# Substitutions in an antibody Fv against Q0ATU2

A phenylalanine stands out among charged neighbours on one helix of the target, the protein with UniProt accession Q0ATU2.

Target sequence: MLDKKARIRTSREYRNVFEKGKRLSGRFLIIYYVENALDNNRFGFITNKKIGMAVIRNRIKRQLRAIVREYQGQVKNKHDIVLVARAGIGKSSFEGMEKDYIAIMKKAGLFARNANKID

Starting Fv: VH: QVQLVQSGAEVKKPGSSVKVSCKASGYTFTSYYMHWVRQAPGQGLEWIGYINPSTGYTRYNQKFKDKATITADESTNTAYMELSSLRSEDTAVYYCARGDEWYSDFDYWGQGTLVTVSS VL: DIQMTQSPSTLSASVGDRVTITCSASSSIYYMHWYQQKPGKAPKLLIYDASSLESGVPARFSGSGSGTEFTLTISSLQPDDFATYYCQQYNSYPLTFGQGTKVEVK

This is the structural model for those sequences.
């Protein structure tokens, strides 16, 4: 799982990303991202009631955390990144979410050029 | 029951300014962003920008950055948009619209305010 | 900026017709919104995220598409459906609308 310091935790931290960050929409995900003043990345995860019941939302969050953990070594440092699950994500597979994450992160320019895949 | 009521039509001379109001009711004002959209006569819709009423943070379409100033008053549940240095091409209907933070779908709109700029 | 281009600009149709409106994005996106606007009135959200009907919208409206091409369909046009329709993207800022498609009585 993600390290404690790699998590966005407070409402203020989430709000800063949403208000000052850039936004890109993918097939299953929306990302908001902004440069931070730390020496590390932080990730946040949002699922809302439009996605489904709590069991489904918790499954989606767990899958997204696993995807982020797999690729975290490829992400440029000093960014706060919030992943927002879209309403239709319940129809996706893990592999579909993973592909969408990779595509969005590449489009955002958030992958480091020489980073190797972790795991 | 959600309602957005805008101020009345305005006739202005070139070089003057105008401030349009949008009073919200039927929901928690600070839980949604307030967007402004314009429509010139016989034309389509153009996004101007938004305000987060809970923080006062604004975002503008670059086209309107030097033209529009968006504010909100939480105590009166009212958003405002001021247009400066009015020119004839600023003649349009100006709408406020409530937007979901995540999807930017405008589910409720004000009735529109016609601003006419003529000599 | 992502440009949204609608076609046709104007469409003449009769009650009972199947009406199809398209919206093309200048770069690949997955989802967008559709709005209906009648003369002198504010736009009304019809379809969000390409294919989801907003509450209270009749089932004769449907949306589909992905990538660069999106379609709004009215399966059997009713008198209440003569209006101008707009698509809207939310992939990135600034938010942009298509130029509109006017559906008018034949």
């Amino acid at each position: 799982m993600l390290d404690k310091k790699a998590r966005i935790r407070t409402s203020r931290e989430y709000r800063n990303v949403f208000e000052k960050g850039k936004r890109l929409s993918g097939r299953f995900l929306i990302i908001y991202y902004v440069e931070n003043a730390l020496d590390n990345n932080r990730f946040g995860f949002i699922t809302n009631k439009k996605i489904g019941m709590a069991v489904i939302r918790n499954r989606i969050k767990r899958q997204l955390r696993a995807i982020v953990r797999e690729y975290q070594g490829q992400v440029k440092n000093k960014h706060d990144i919030v992943l927002v699950a879209r309403a239709g994500i319940g129809k996706s597979s893990f592999e579909g979410m993973e592909k969408d994450y990779i595509a969005i992160m590449k489009k955002a320019g958030l992958f480091a050029r020489n980073a190797n895949k972790i795991d | 029951q959600v309602q957005l009521v805008q101020s009345g039509a305005e006739v202005k001379k070139p070089g003057s300014s105008v401030k349009v109001s949008c009073k919200a009711s039927g929901y928690t004002f600070t839980s949604y962003y307030m967007h402004w959209v314009r429509q010139a006569p016989g034309q389509g819709l153009e996004w101007i920008g938004y305000i987060n009423p809970s923080t006062g943070y604004t975002r503008y379409n670059q086209k309107f950055k030097d033209k529009a100033t968006i504010t909100a008053d939480e105590s009166t549940n009212t958003a405002y948009m001021e247009l400066s240095s009015l020119r004839s091409e600023d003649t349009a209907v100006y709408y406020c619209a409530r937007g979901d933070e995540w999807y930017s779908d405008f589910d409720y709109w004000g009735q529109g305010t016609l601003v006419t700029v003529s000599s | 900026d992502i440009q949204m281009t609608q076609s046709p600009s104007t469409l003449s149709a009769s009650v009972g017709d199947r009406v199809t409106i398209t919206c093309s994005a200048s770069s690949s996106i997955y989802y967008m919104h559709w709005y209906q606007q009648k003369p002198g009135k504010a736009p009304k959200l019809l379809i969000y995220d390409a294919s989801s009907l907003e509450s209270g919208v009749p089932a004769r409206f449907s949306g589909s598409g992905s990538g660069t091409e999106f379609t709004l369909t009215i399966s059997s046009l009713q008198p209440d459906d003569f209006a101008t329709y707009y698509c809207q993207q939310y992939n990135s800022y600034p938010l942009t609308f298509g130029q509109g498609t006017k559906v008018e009585v034949k």

Numbering runs sequentially along each chain, and binder residues are labelled VH or VL. All structures and binding changes described here are computed predictions, not observations.

Step 1. The substitutions are D to Y at position 105 in VH (CDR-H3) and Y to F at position 90 in VL (CDR-L3). The starting design has no reliable placement on the target, so neither original residue has assignable contacts. Predicted affinity is equally poor. The variant also lacks a reliable placement and is set aside.

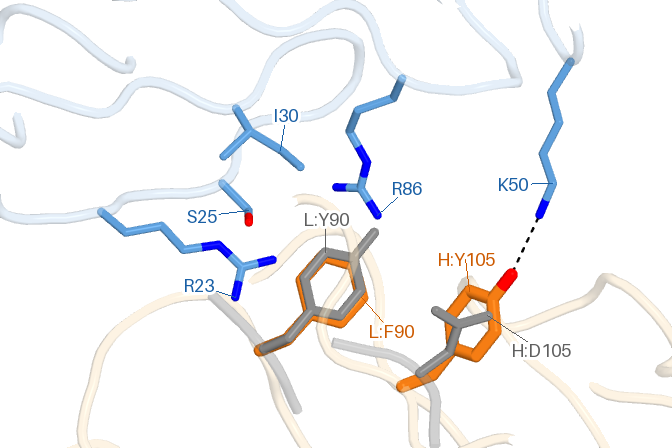
VL Y90F and VH D105Y are shown with target R23, S25, I30, K50 and R86, with old side chains gray, new ones orange and target residues blue. The close-ups each come from a single predicted structure, whose polar contacts are dashed; only those that persist from model to model count as bonds in the text.

Step 2. VH takes S to P at position 104 and D to E at 105, while VL takes Y to S at 30 (CDR-L1), all sites without defined contacts. The variant shows unchanged predicted binding. Its placement remains uncertain, and the starting design stays.

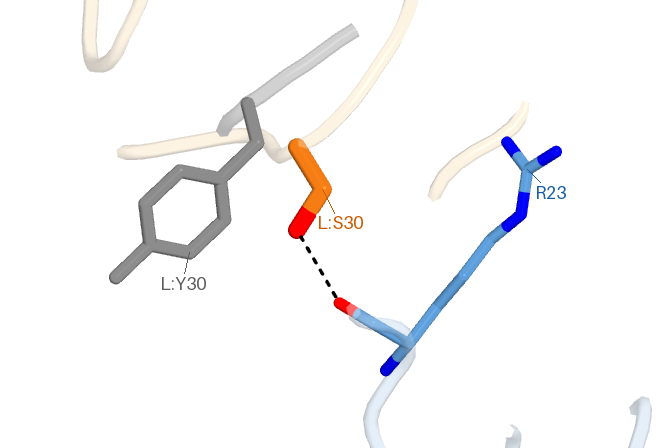
VL Y30S is shown near target R23, with the old binder overlaid on the new pose.

Step 3. The substitution is Y to D at position 31 in VL (CDR-L1), where the tyrosine has no defined partner. The change greatly helps predicted binding. VL D31 forms salt bridges with target R23 and R86 and a hydrogen bond with S25. A carboxylate between two arginines plausibly anchors the Fv, which becomes the best design so far.

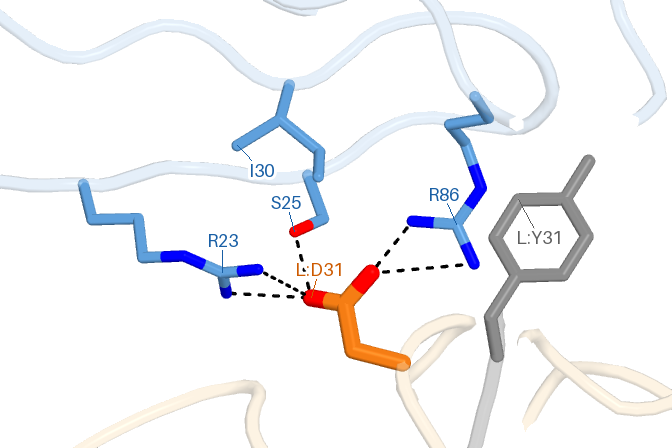
VL Y31D is shown with target R23, S25, I30 and R86, with the old binder overlaid on the new pose.

Step 4. VH takes Y to W at position 103 (CDR-H3). The tyrosine rests against target N48 and V84 and hydrogen-bonds to the A85 backbone. Predicted affinity falls sharply, and the Fv loses its defined placement. Tryptophan is bulkier and lacks the hydroxyl, so it may fit neither the space nor the hydrogen bond. Tyrosine stays.

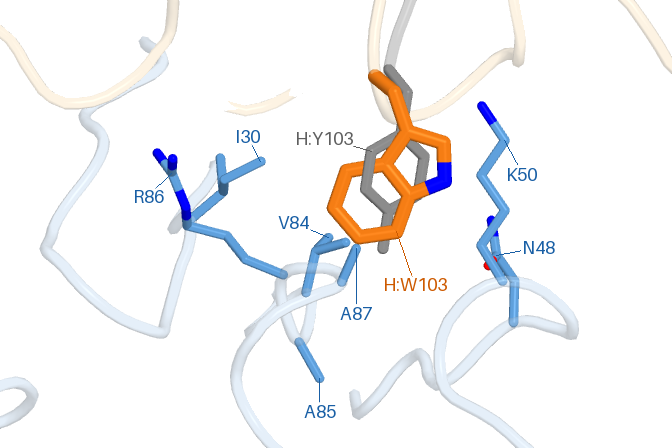
VH Y103W is shown with target residues including N48, V84 and A85.

Step 5. VH takes S to G at position 104 (CDR-H3), where serine makes no lasting target contact. The variant shows much poorer predicted binding and is discarded. Its placement is uncertain, which direct contacts cannot explain. Glycine may loosen the loop more than this particular design tolerates.

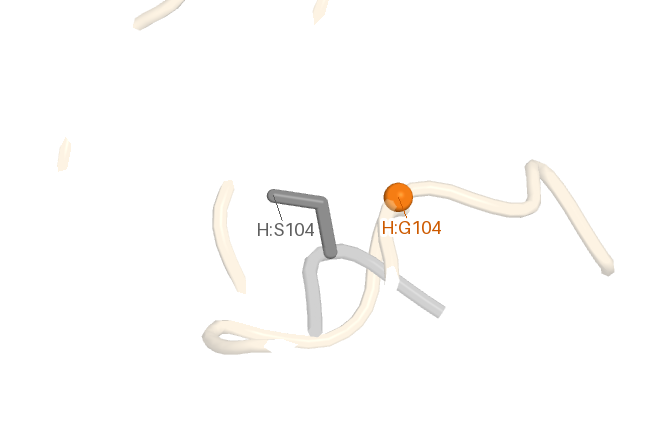
VH S104G is shown with no target residue close enough to draw.

Step 6. VH takes D to Y at position 105, where aspartate forms a salt bridge with target K50. The change strongly helps predicted binding and is kept. VH Y105 lies against K50 and hydrogen-bonds to target N48, so its ring and hydroxyl may suit this spot better than a charge. Elsewhere, VH S31 and Y33 gain contacts with target R15, and VH Y50 with target F18. The same substitution brings no benefit in step 1, perhaps because that variant lacks an anchor.

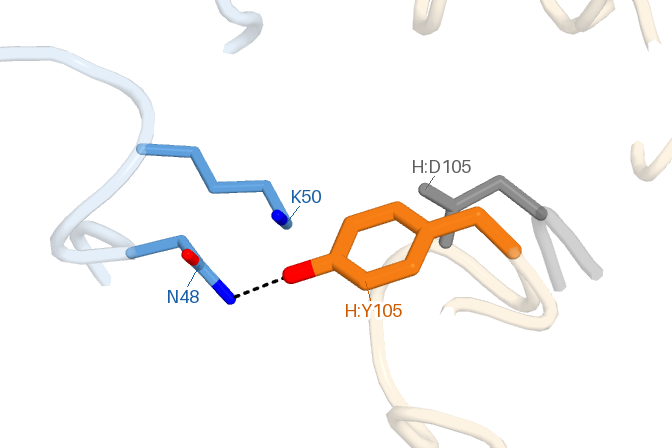
VH D105Y is shown with target N48 and K50.

Step 7. VH takes Y to W at position 50 and S to E at 54 (both CDR-H2), and VL takes N to D at 91 (CDR-L3). The old residues respectively touch target F18, graze R15 and make a backbone hydrogen bond to R23. Predicted affinity is about level. VH W50 spans target F18 and E19, and VH E54 pairs with target R15, but VL D49 loses its salt bridge to target R86. Gains and losses may cancel, and none of the substitutions is kept.

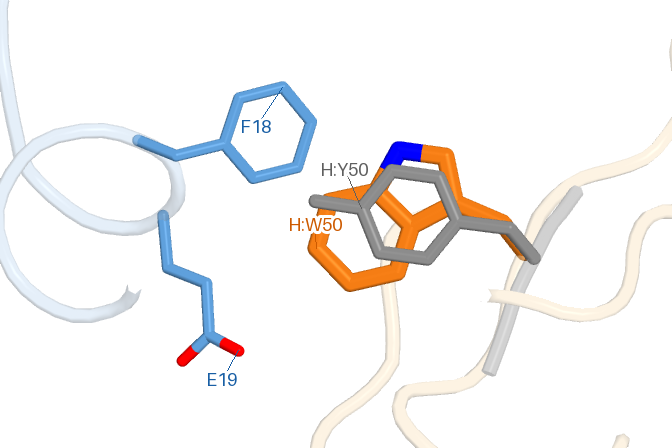
VH Y50W is shown with target F18 and E19.

Step 8. VH takes G to T at position 99 (CDR-H3), and VL takes Y to G at 30, D to Y at 31, S to Y at 52 (CDR-L2) and N to D at 91. Beforehand, VL Y30 covers target S25, G26 and R27, VL D31 bridges the two arginines, and VL S52 grazes target A87. VL N91 bonds to target R23, while VH G99 has no steady partner. The variant shows slightly poorer predicted binding and is dropped. VL Y31 meets target I30, and VL Y52 meets target A87 and the G88 backbone. These gains may not repay the lost salt bridges and the contacts shed by VH Y50 and VL Y48.

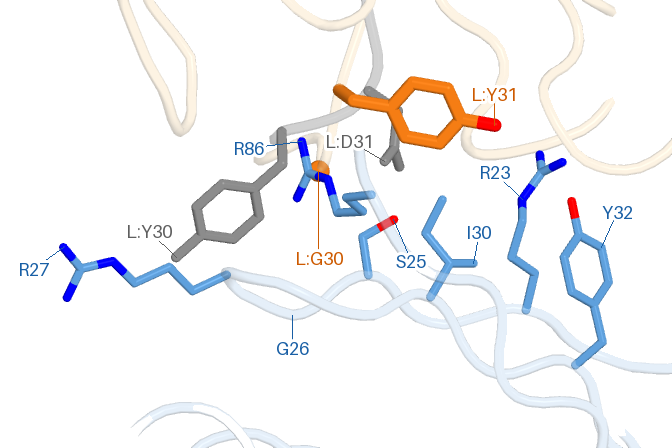
VL D31Y and Y30G are shown with target residues including R23, S25, I30 and R86.

Step 9. VH takes Y to F at position 57 (CDR-H2), where the ring touches target E19. VL takes Y to S at 30, D to Y at 31 and S to Y at 52, starting from the same contacts as in step 8. The changes are roughly neutral for predicted binding and are not kept. VH F57 still touches E19, and VL Y52 again reaches target A87 and G88. VL Y31 nestles against target S25, I30 and R86 and hydrogen-bonds to R86 and the G26 and L29 backbones, possibly offsetting the lost charge pairing.

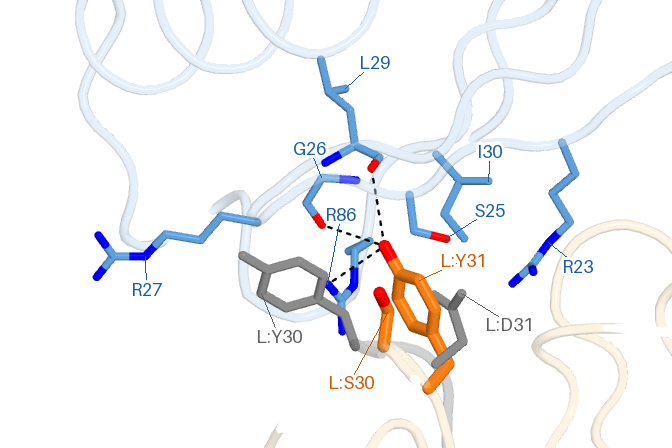
VL D31Y and Y30S are shown with target residues including S25, G26, L29, I30 and R86.

Step 10. VL takes Y to G at position 30, D to Y at 31, S to Y at 52 and Y to F at 90. The first three start as before, and VL Y90 lies against target R23 and I30. Predicted affinity rises, making this the best design so far. VL F90 now meets target F18 and R23, VL Y31 covers target I30, and VL Y52 engages target A87 and G88. VL G30 keeps the backbone hydrogen bond to target R86. A less polar ring may suit F18, but no single substitution can be credited.

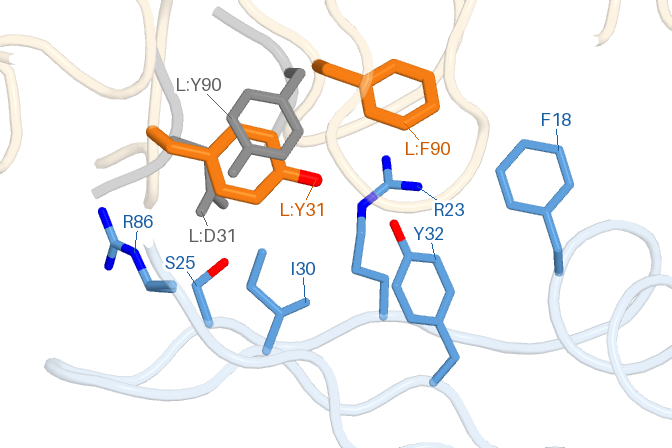
VL D31Y and Y90F are shown with target residues including F18, R23, I30 and R86.

Step 11. VH takes Y to W at position 50, S to E at 54 and G to T at 99. The tyrosine touches target F18, the serine brushes R15, and the glycine has no steady partner. The variant shows essentially unchanged predicted binding and is set aside. VH W50 adds target E19 and VH E54 pairs with target R15, but VH R59 loses its hydrogen bond to the E19 backbone, suggesting another even trade.

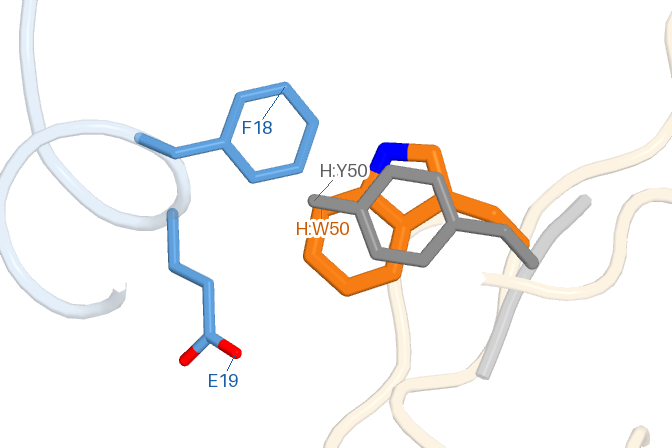
VH Y50W is shown beside target F18 and E19.

Step 12. VL takes D to W at position 49 (CDR-L2) and N to F at 91. The aspartate forms a salt bridge with target R86, and the asparagine skims R23. The changes severely hurt predicted binding and are rejected. No reliable placement remains. Lost charge pairing, added bulk or both could be responsible.

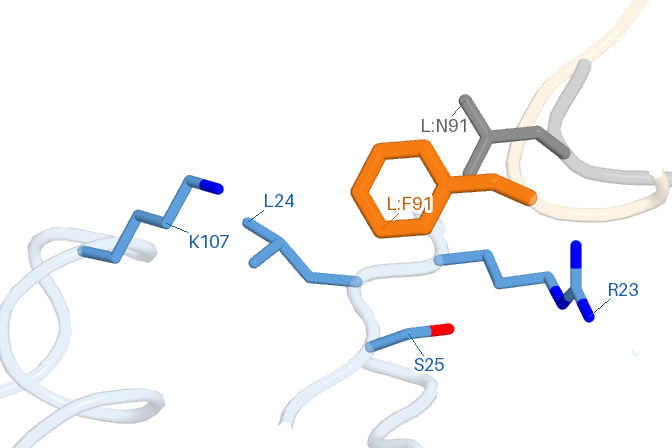
VL N91F is shown with target R23, L24, S25 and K107.

Step 13. VH takes S to E at position 31 (CDR-H1) and S to G at 104, and VL takes G to S at 30. The backbones of VH S31 and VL G30 bond to target R15 and R86 respectively, while VH S104 has no lasting contact. Predicted affinity holds about level, so the best design so far stands. Both hydrogen bonds persist, presumably because they need no particular side chain.

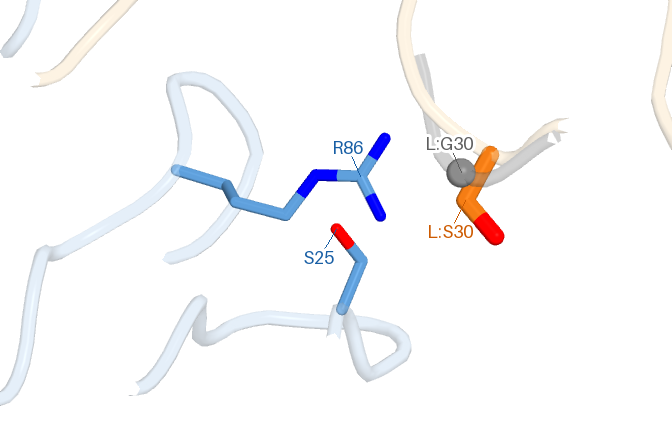
VL G30S is shown with target S25 and R86.

Step 14. VL takes N to D at position 91, where asparagine only brushes target R23. The variant shows about the same predicted binding and is not kept. VL D91 bonds to R23 through its backbone but forms no salt bridge, so the charge appears to add little.

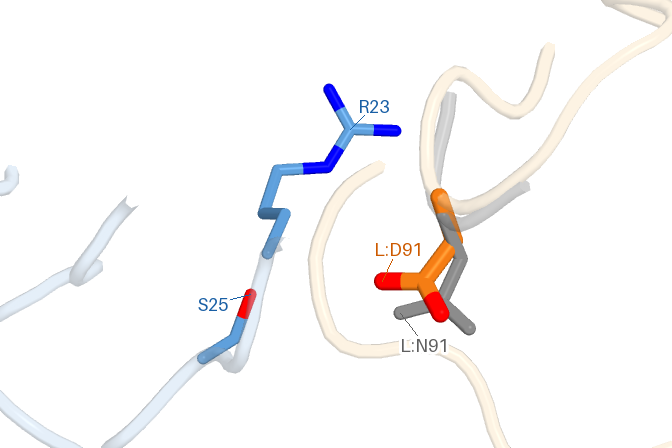
VL N91D is shown with target R23 and S25.

Step 15. VH takes S to G at position 104, where serine still has no steady partner. The change is about neutral for predicted binding, and serine stays. Glycine makes no lasting contact either, though the VH E101 backbone gains a hydrogen bond to target Y32. The contrast with step 5 suggests that a better supported interface tolerates a more flexible loop.

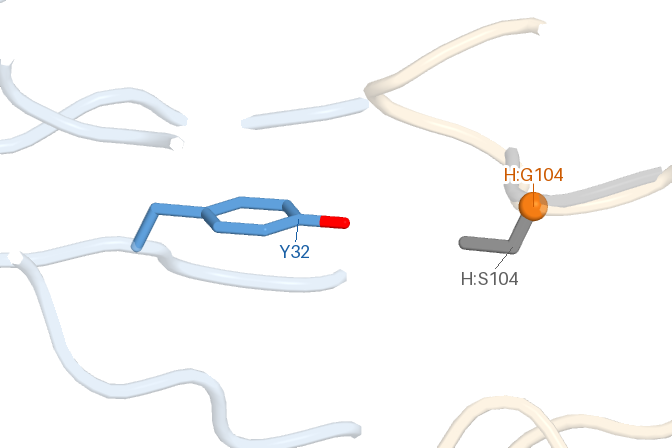
VH S104G is shown with target Y32.

The best design overall comes from step 10 and is predicted to bind far better than the start. It carries VH Y105 and VL G30, Y52 and F90, with VL position 31 back at tyrosine.

Final Fv: VH: QVQLVQSGAEVKKPGSSVKVSCKASGYTFTSYYMHWVRQAPGQGLEWIGYINPSTGYTRYNQKFKDKATITADESTNTAYMELSSLRSEDTAVYYCARGDEWYSYFDYWGQGTLVTVSS VL: DIQMTQSPSTLSASVGDRVTITCSASSSIGYMHWYQQKPGKAPKLLIYDASYLESGVPARFSGSGSGTEFTLTISSLQPDDFATYYCQQFNSYPLTFGQGTKVEVK

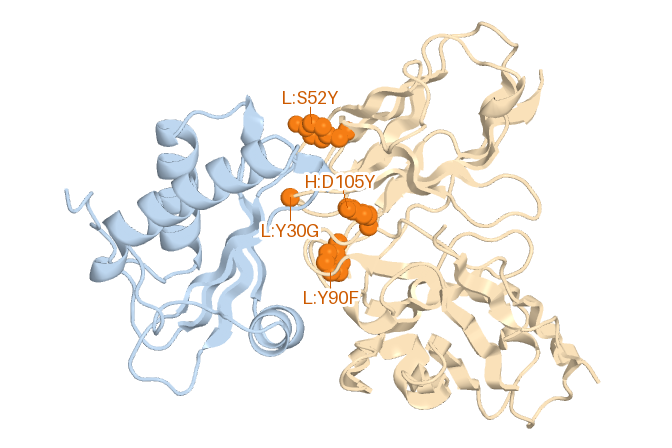
The final complex is shown with the target pale blue, the binder pale orange and side chains that differ from the start as orange spheres.

The predictions favor an aromatic centre. VH W102 lies against target Y14, F18, Y32, I46, V82 and V84, while VH Y103 and Y105 combine packing with hydrogen bonds around target N48, K50 and A85. VH Y33, VH Y50 and VL F90 surround target F18. VL F90 is favored as part of a group with a small residue at VL 30 and tyrosines at VL 31 and 52.

Around this centre, acids meet the target's basic residues: VH E101 with R15, VL D49 with R86 and VL E54 with K50. Further acids at VH 31, VH 54 or VL 91 bring no evident predicted gain. The predictions advise against tryptophan at VH 103, bulky aromatics at VL 49 and 91 together, and glycine at VH 104 while the interface is still marginal.